Shaping a minibinder against a head decoration protein

How can a small helical protein hold a surface where greasy side chains, exposed backbone and charges of both signs lie close together? Nonpolar groups need covering, but any polar group buried along with them gives up water and needs a new partner. This is the problem posed by a site made of loops and strands on a head decoration protein from Pseudomonadota. All structures and outcomes here are computed predictions, untested by experiment.

The target sequence: MANPTVTPLVEQWHDGGFLVSQPNGHRHVDQGVLIAGAKVLAGTIVGKITASGKYITCVSTASDGSQVPAGILFGTKDATAADKPCLVVRRDCEVNASELIWDASFNAGAITTGLATLAGLGIIGR

The starting binder, 80 residues long: SLKELAQEASELMDKNGYDIAGDMVQLSYMEYEKHGDKKFLREARRIAEEFLKENDLKDKPEVKRRVEEFIRRVKKAERQ

Structure prediction before any mutation:
């Protein structure tokens, strides 16, 4: 067995690493815009702001529509200074639930509800 | 590994204004990894080649070299 001496870093959460199974092709992802304000890591649950259609980290206490899980950010994007084009996993896949990143506003019950919301989109956590 | 080269190419393309294309390279590589269908390797290669074609990287030879290495390695994998 290989020696596991390499220490994982947060930035070794590879783009799309949470995906367990996916369709043949790209129909599970949509292109979108991640709104300026922060660096957002691959695997982060994102919500969609109703007024603009842009994505932002899903915060359970938001009131602009982005409080509802809408998908999972495929690749890490540094949107600190400007909006960034992004890919969002939106449907038709299975994911490793333990590799998803939930904002601190989500307690265990909210995460359970959020996973059910994602399941309604066709994103099945295991 | 080819997986690590794909991630590196994606990050380099992202840092050079190709956010979607970079993500698509990694997505296509993962589709190859999951399904074994070499059309996804060809897709990943085509995207990286277009990045090199559309960008004059004379002042960034290391970016060019690393993306070219990914392309060469994908071509090798396509022949397996």
């Amino acid at each position: 067995m290989a020696n596991p001496t390499v220490t994982p870093l947060v930035e070794q959460w590879h783009d799309g690493g949470f995906l367990v199974s996916q369709p043949n092709g790209h129909r599970h992802v949509d292109q979108g815009v991640l709104i300026a304000g922060a660096k957002v890591l691959a695997g982060t649950i994102v919500g969609k702001i109703t007024a603009s259609g842009k994505y932002i980290t899903c915060v359970s206490t938001a009131s602009d529509g982005s409080q509802v899980p809408a998908g999972i950010l495929f690749g890490t994007k540094d949107a600190t200074a400007a909006d960034k084009p992004c890919l969002v996993v939106r449907r038709d896949c299975e994911v490793n639930a333990s590799e998803l990143i939930w904002d601190a506003s989500f307690n265990a019950g909210a995460i359970t509800t959020g996973l059910a919301t994602l399941a309604g989109l066709g994103i099945i956590g295991r | 590994s080819l997986k690590e080269l794909a991630q590196e190419a994606s990050e380099l393309m992202d840092k050079n204004g190709y956010d979607i294309a970079g993500d698509m390279v990694q997505l296509s590589y993962m589709e190859y990894e999951k399904h074994g269908d070499k059309k996804f390797l060809r897709e990943a290669r085509r995207i990286a080649e277009e990045f090199l074609k559309e960008n004059d990287l004379k002042d960034k030879p290391e970016v060019k070299r690393r993306v070219e290495e990914f392309i060469r390695r994908v071509k090798k994998a396509e022949r397996q």

The binder lays its second helix across the target's F74 and L87, between the acidic D15, the basic K77 and K84, and a loop running from S21 to H26. Its first and third helices touch the edges. Each variant is made from, and compared with, the best design so far, called the incumbent.

With D19E and D23L in its second helix, the binder is predicted to hold the target far less firmly. In the incumbent, binder D19 forms a salt bridge with target K84, while binder D23 pairs with target K77 and lies against F74 and L87. The variant cannot be placed reliably on the target. Leucine cannot keep the salt bridge, but the effects of the replacements cannot be separated here.

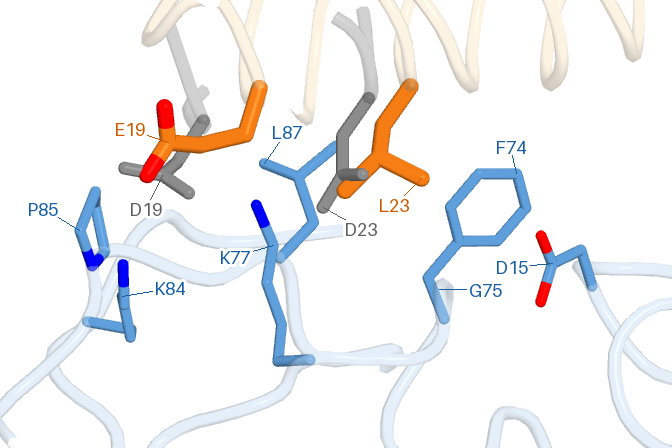
Binder D23L and D19E near target F74, K77 and K84, with old side chains gray, new ones orange and target residues blue. Only one of the repeated predictions is pictured each time, with dashes for its possible hydrogen bonds; the description keeps to bonds found in a majority of the models.

The binder is next altered by Q26N, and its predicted grip tightens. Binder Q26 rests against target D15 and F74; asparagine, a methylene shorter, touches only F74. Elsewhere, binder D19 gains a salt bridge to target K77. A smaller side chain may let the helix settle more comfortably. This variant becomes the incumbent.

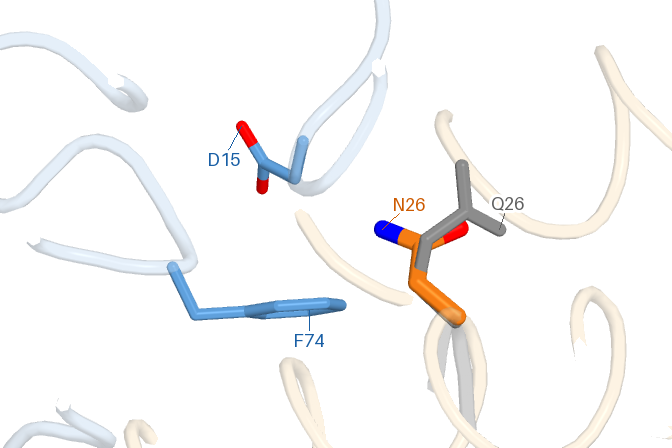
Binder Q26N beside target D15 and F74.

The computed call for Q7E is a large loss. Binder Q7, in the first helix, lies against target H14 and D15 and hydrogen bonds to the D15 backbone. Glutamate only grazes H14. It has nearly the same shape, but lacks the amide's hydrogen bond donor and brings negative charge toward an aspartate, which probably explains the retreat.

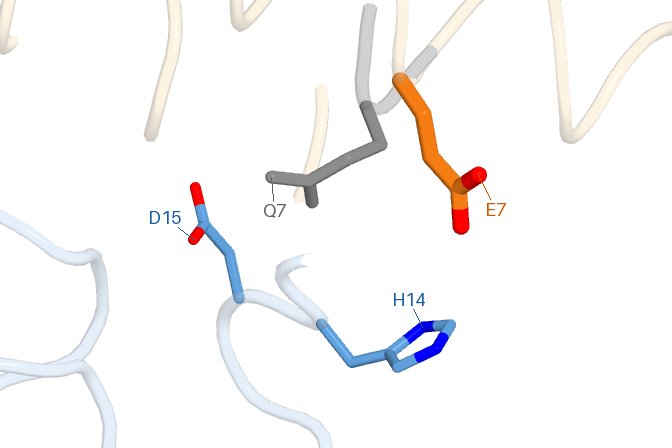
Binder Q7E beside target H14 and D15.

Predicted binding after D23E and F40L is much weaker. Binder E23 keeps the salt bridge to target K77 and adds a hydrogen bond to the G75 backbone, but binder D19 loses its own bridge to K77. In the third helix, binder F40 covers target N24, G25 and H26, whereas leucine hardly reaches that loop. Either replacement could be responsible.

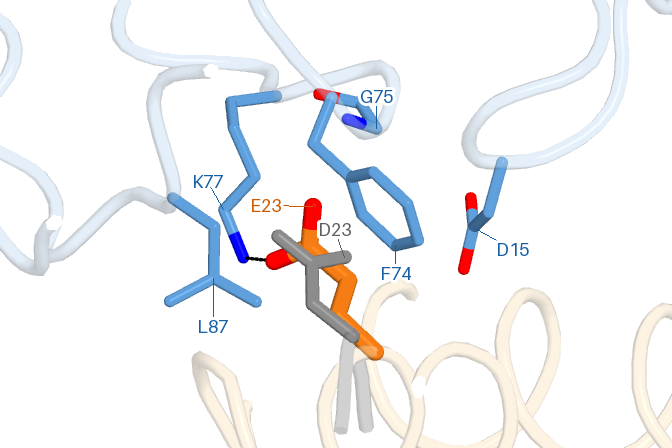
Binder D23E among target D15, F74, G75, K77 and L87.

For the variant with N26S and F40Y, the predicted affinity improves. Binder S26 still touches target F74 and now hydrogen bonds to D15, as do binder Q7 and S10. Binder Y40 keeps an aromatic ring and adds a hydroxyl, hydrogen bonding to target N24 and the G25 backbone. Both replacements give polar target groups a partner, so the credit cannot be assigned to either. Both pass into the new incumbent.

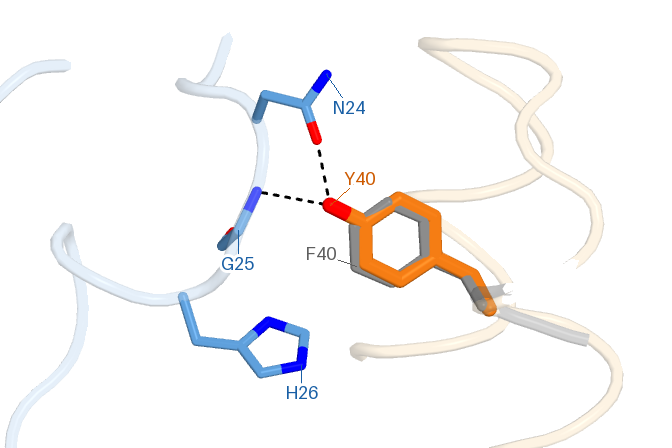
Binder F40Y beside target N24, G25 and H26.

With K34E, the binder is expected to hold the target more firmly. Binder K34 simply leans on target Q22; glutamate also reaches S21 and hydrogen bonds to the Q22 backbone. A carboxylate can accept a bond from a backbone NH, which lysine cannot, and this may outweigh the hydrogen bonds lost by binder Q7 and E31. The replacement is carried forward.

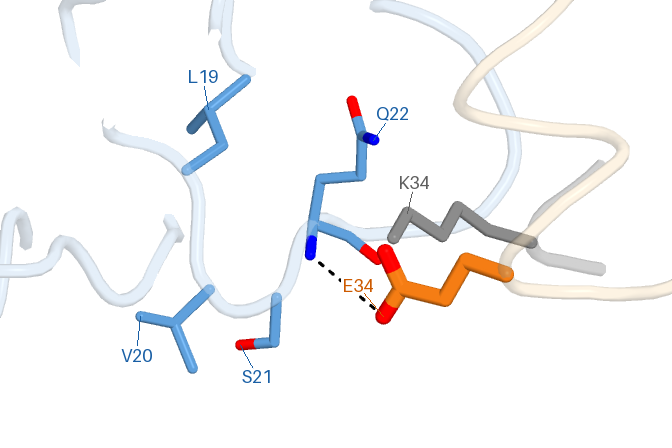
Binder K34E along the target stretch from L19 to Q22.

The binder is then altered by E31K, which greatly loosens its modelled grip. Binder E31 only rests against target Q22, whereas lysine hydrogen bonds to the backbone of target P23 and G25. Meanwhile binder L27 loses touch with target H26 and V29, and binder H35 with P23. The new bonds seem to come at the expense of the neighboring fit.

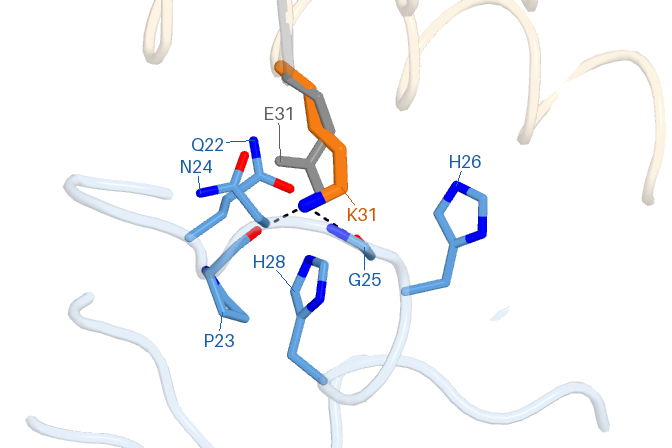
Binder E31K beside the target loop from Q22 to H28.

The predicted call for D23E on its own is a large loss. Binder E23 retains the contacts of aspartate with target F74, L87 and K77, and adds hydrogen bonds to the G75 and L87 backbone, while binder D19 no longer leans on K77. These contacts do not readily explain the result, though the longer side chain may be strained. This replacement could have sufficed for the earlier loss alongside F40L, which leaves the leucine's own effect unknown.

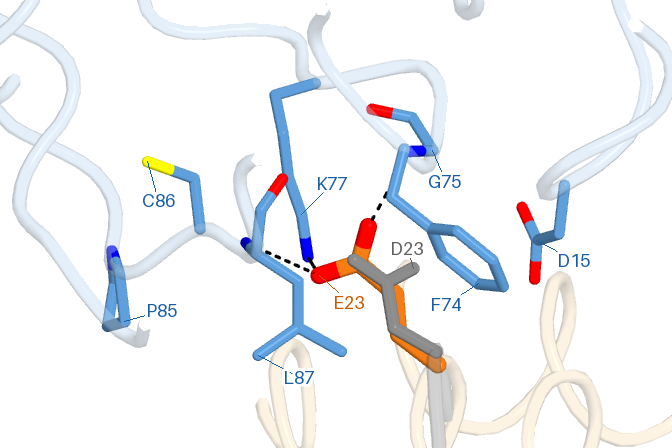
Binder D23E among target F74, G75, K77 and L87.

Binding after G22D is computed to be far weaker. Binder G22, in the second helix, has no lasting contact with the target. Aspartate gains a salt bridge to target K77 but also sits near target D15, and binder Q7 and S26 lose their hydrogen bonds to that residue. Repulsion and added bulk probably cost more than the bridge returns.

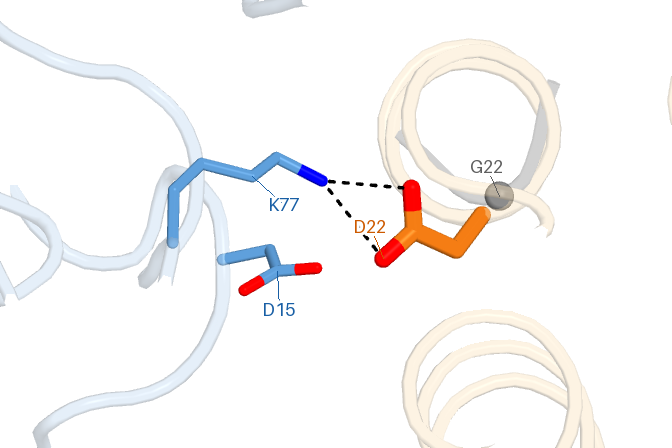
Binder G22D near target D15 and K77.

For the L27Y variant, the predicted affinity declines sharply. Binder L27 nestles against target H26, V29 and F74. Tyrosine keeps these neighbors and hydrogen bonds to target H28, but binder E31 loses contact with target Q22, and binder E34 loses its bond to the Q22 backbone. The ring may be too large to fit without shifting the loop.

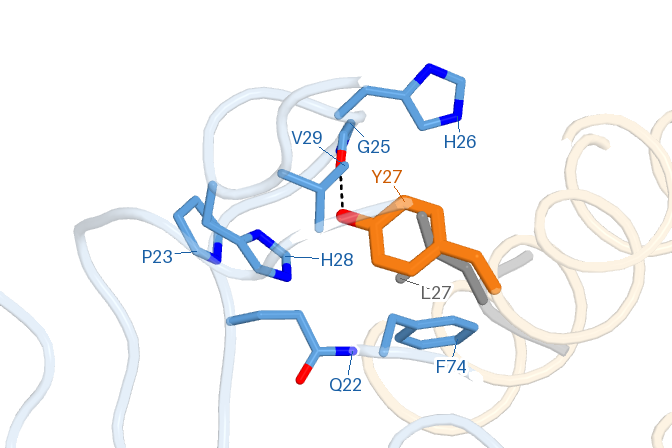
Binder L27Y among target H26, H28, V29 and F74.

With E8R and D19E, the binder is predicted to hold the target about as firmly as before. Binder position 8, in the first helix, makes no regular contact with either side chain. Binder E19 keeps the salt bridge to target K84 and still lies against K77 and P85, though the backbone hydrogen bond to K77 goes. The extra length appears tolerable, which points to D23L as the likelier cause of the first variant's loss. The incumbent stays.

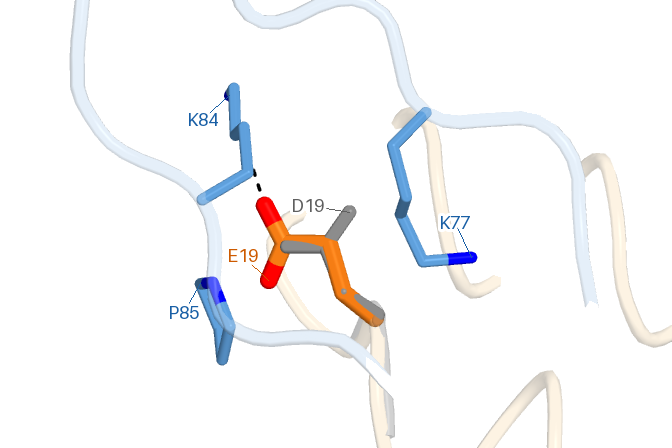
Binder D19E beside target K77, K84 and P85.

The binder is altered by D23N and M30Q, and its expected grip is much loosened. No dependable bound arrangement emerges. Asparagine removes the charge that pairs binder D23 with target K77, while glutamine puts a polar amide where binder M30, also in the second helix, covers target G16, L19 and F74. Either could be costly.

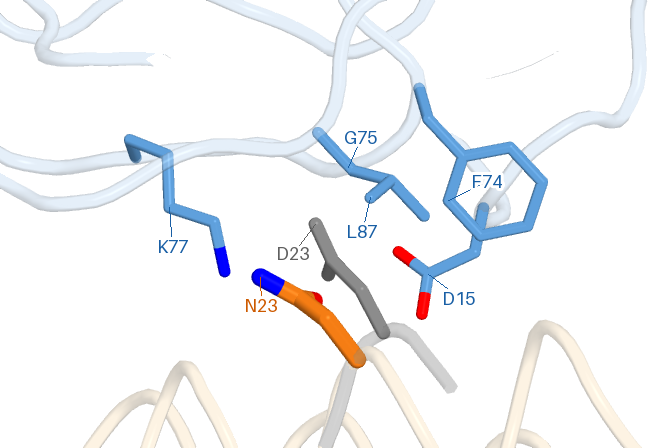
Binder D23N near target D15, F74 and K77, with the variant laid onto the earlier design's pose.

The computed call for D14W is a heavy loss. Binder D14, in the first helix, forms a salt bridge with target K77. Tryptophan merely brushes target T76, K77 and D78. A charge pair is apparently traded for a large ring that finds little to cover.

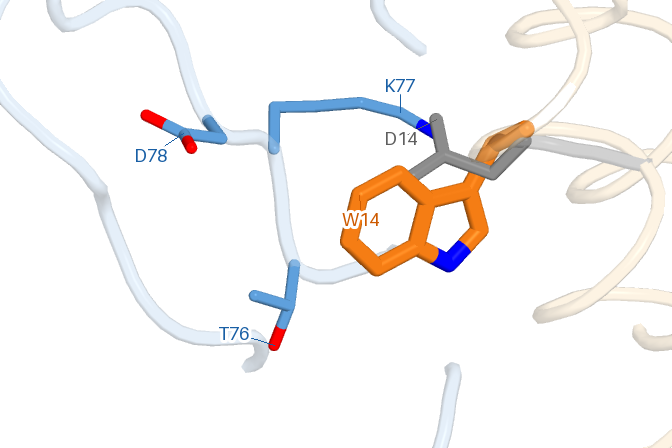
Binder D14W beside target T76, K77 and D78.

Modelled binding after Q7A and S26E is far weaker. Alanine gives up the hold of binder Q7 on target H14 and D15. Binder E26 still touches target F74, but replaces the serine's hydrogen bond to D15 with a nearby like charge, and binder S10 loses its bond to D15 too. Both replacements plausibly hurt, in unknown proportion.

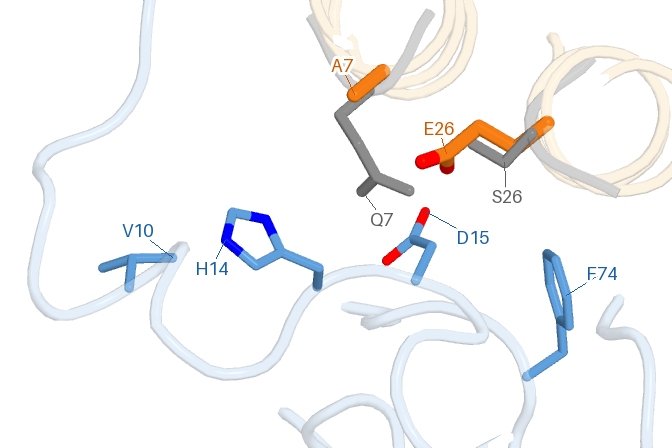
Binder S26E and Q7A near target H14, D15 and F74.

For the L27N variant, the computed affinity declines steeply. Its position on the target becomes uncertain, so no new contacts can be read. Asparagine is close to leucine in shape, but its polar amide is presumably a poor cover for target V29 and F74. Together with the tyrosine result, this suggests that both size and nonpolar character matter here.

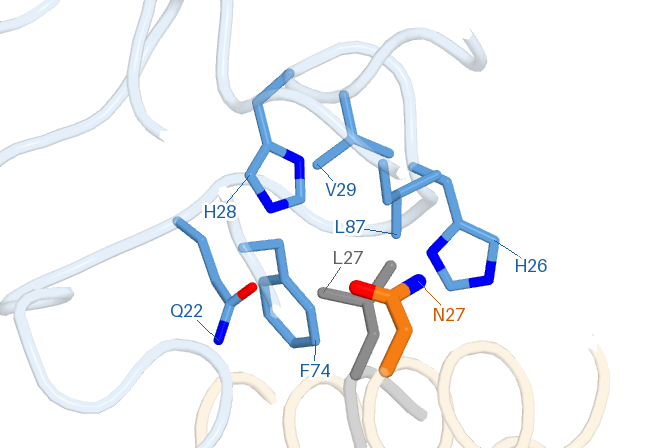
Binder L27N near target H26, V29 and F74, with the variant laid onto the earlier design's pose.

With Q7N and I20Y, the binder is predicted to hold the target much less firmly. Binder N7 only skims target W13, H14 and D15, and seems too short for the backbone hydrogen bond. In the second helix, binder I20 sits on the strand residues Q31, P85 and C86 of the target; tyrosine keeps Q31 but exchanges the others for L87. Neither replacement is tested alone.

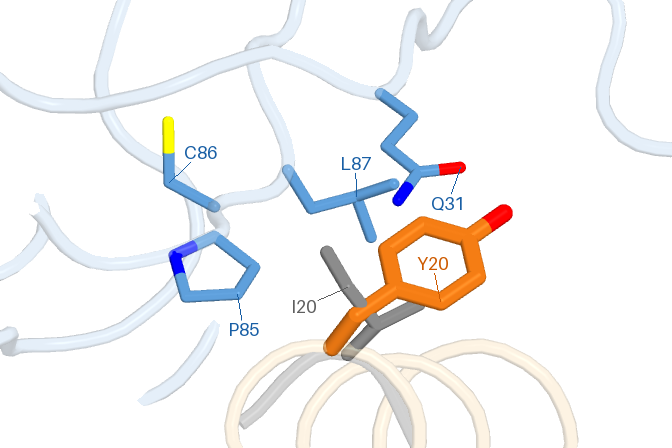
Binder I20Y beside target Q31, P85, C86 and L87.

The binder is altered by R66E, and its predicted grip loosens. Binder position 66 lies in the fourth helix, and neither arginine nor glutamate touches the target consistently, so the contacts offer no explanation. The charge reversal might affect the binder's own fold or its long-range electrostatics. The incumbent is retained.

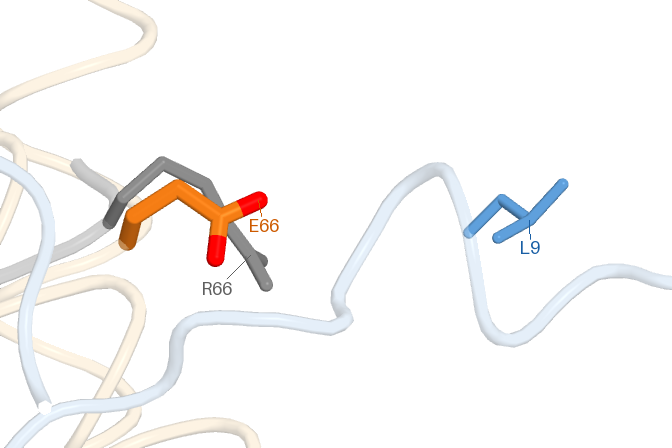
Binder R66E, shown with target L9.

The best design overall carries Q26S, K34E and F40Y. It is predicted to bind far better than the start, with a confidently modelled interface.

Its sequence: SLKELAQEASELMDKNGYDIAGDMVSLSYMEYEEHGDKKYLREARRIAEEFLKENDLKDKPEVKRRVEEFIRRVKKAERQ

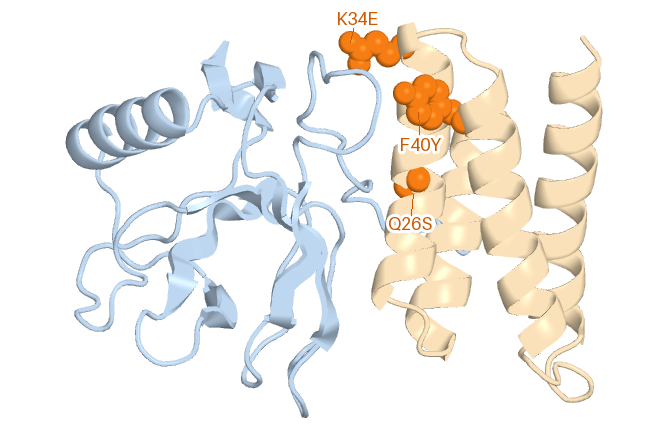
The final complex, with the target pale blue, the binder pale orange and side chains that differ from the start as orange spheres.

The predictions favor a nonpolar center surrounded by well-matched polar groups. Binder I20, M24, L27 and M30 cover the target's strands and F74, with the clearest evidence at position 27, where leucine beats both a larger ring and a polar amide. Target K77 and K84 are best met by acids: aspartate at binder positions 14 and 23, and apparently either aspartate or glutamate at 19. Around target D15, the favored groups are neutral hydrogen bond donors, namely binder Q7, S10 and a small residue at 26, with glycine left at 22. Along the target loop from S21 to H26, the preferred design has glutamate at binder positions 31 and 34 and tyrosine at 40, supported by the untested H35 and E43.

The predictions argue against further acids near target D15, lengthening or neutralizing binder D23, and reversing the charge of binder E31 or R66. Above all, they disfavor a new hydrogen bond or salt bridge that comes at the price of the contacts around it.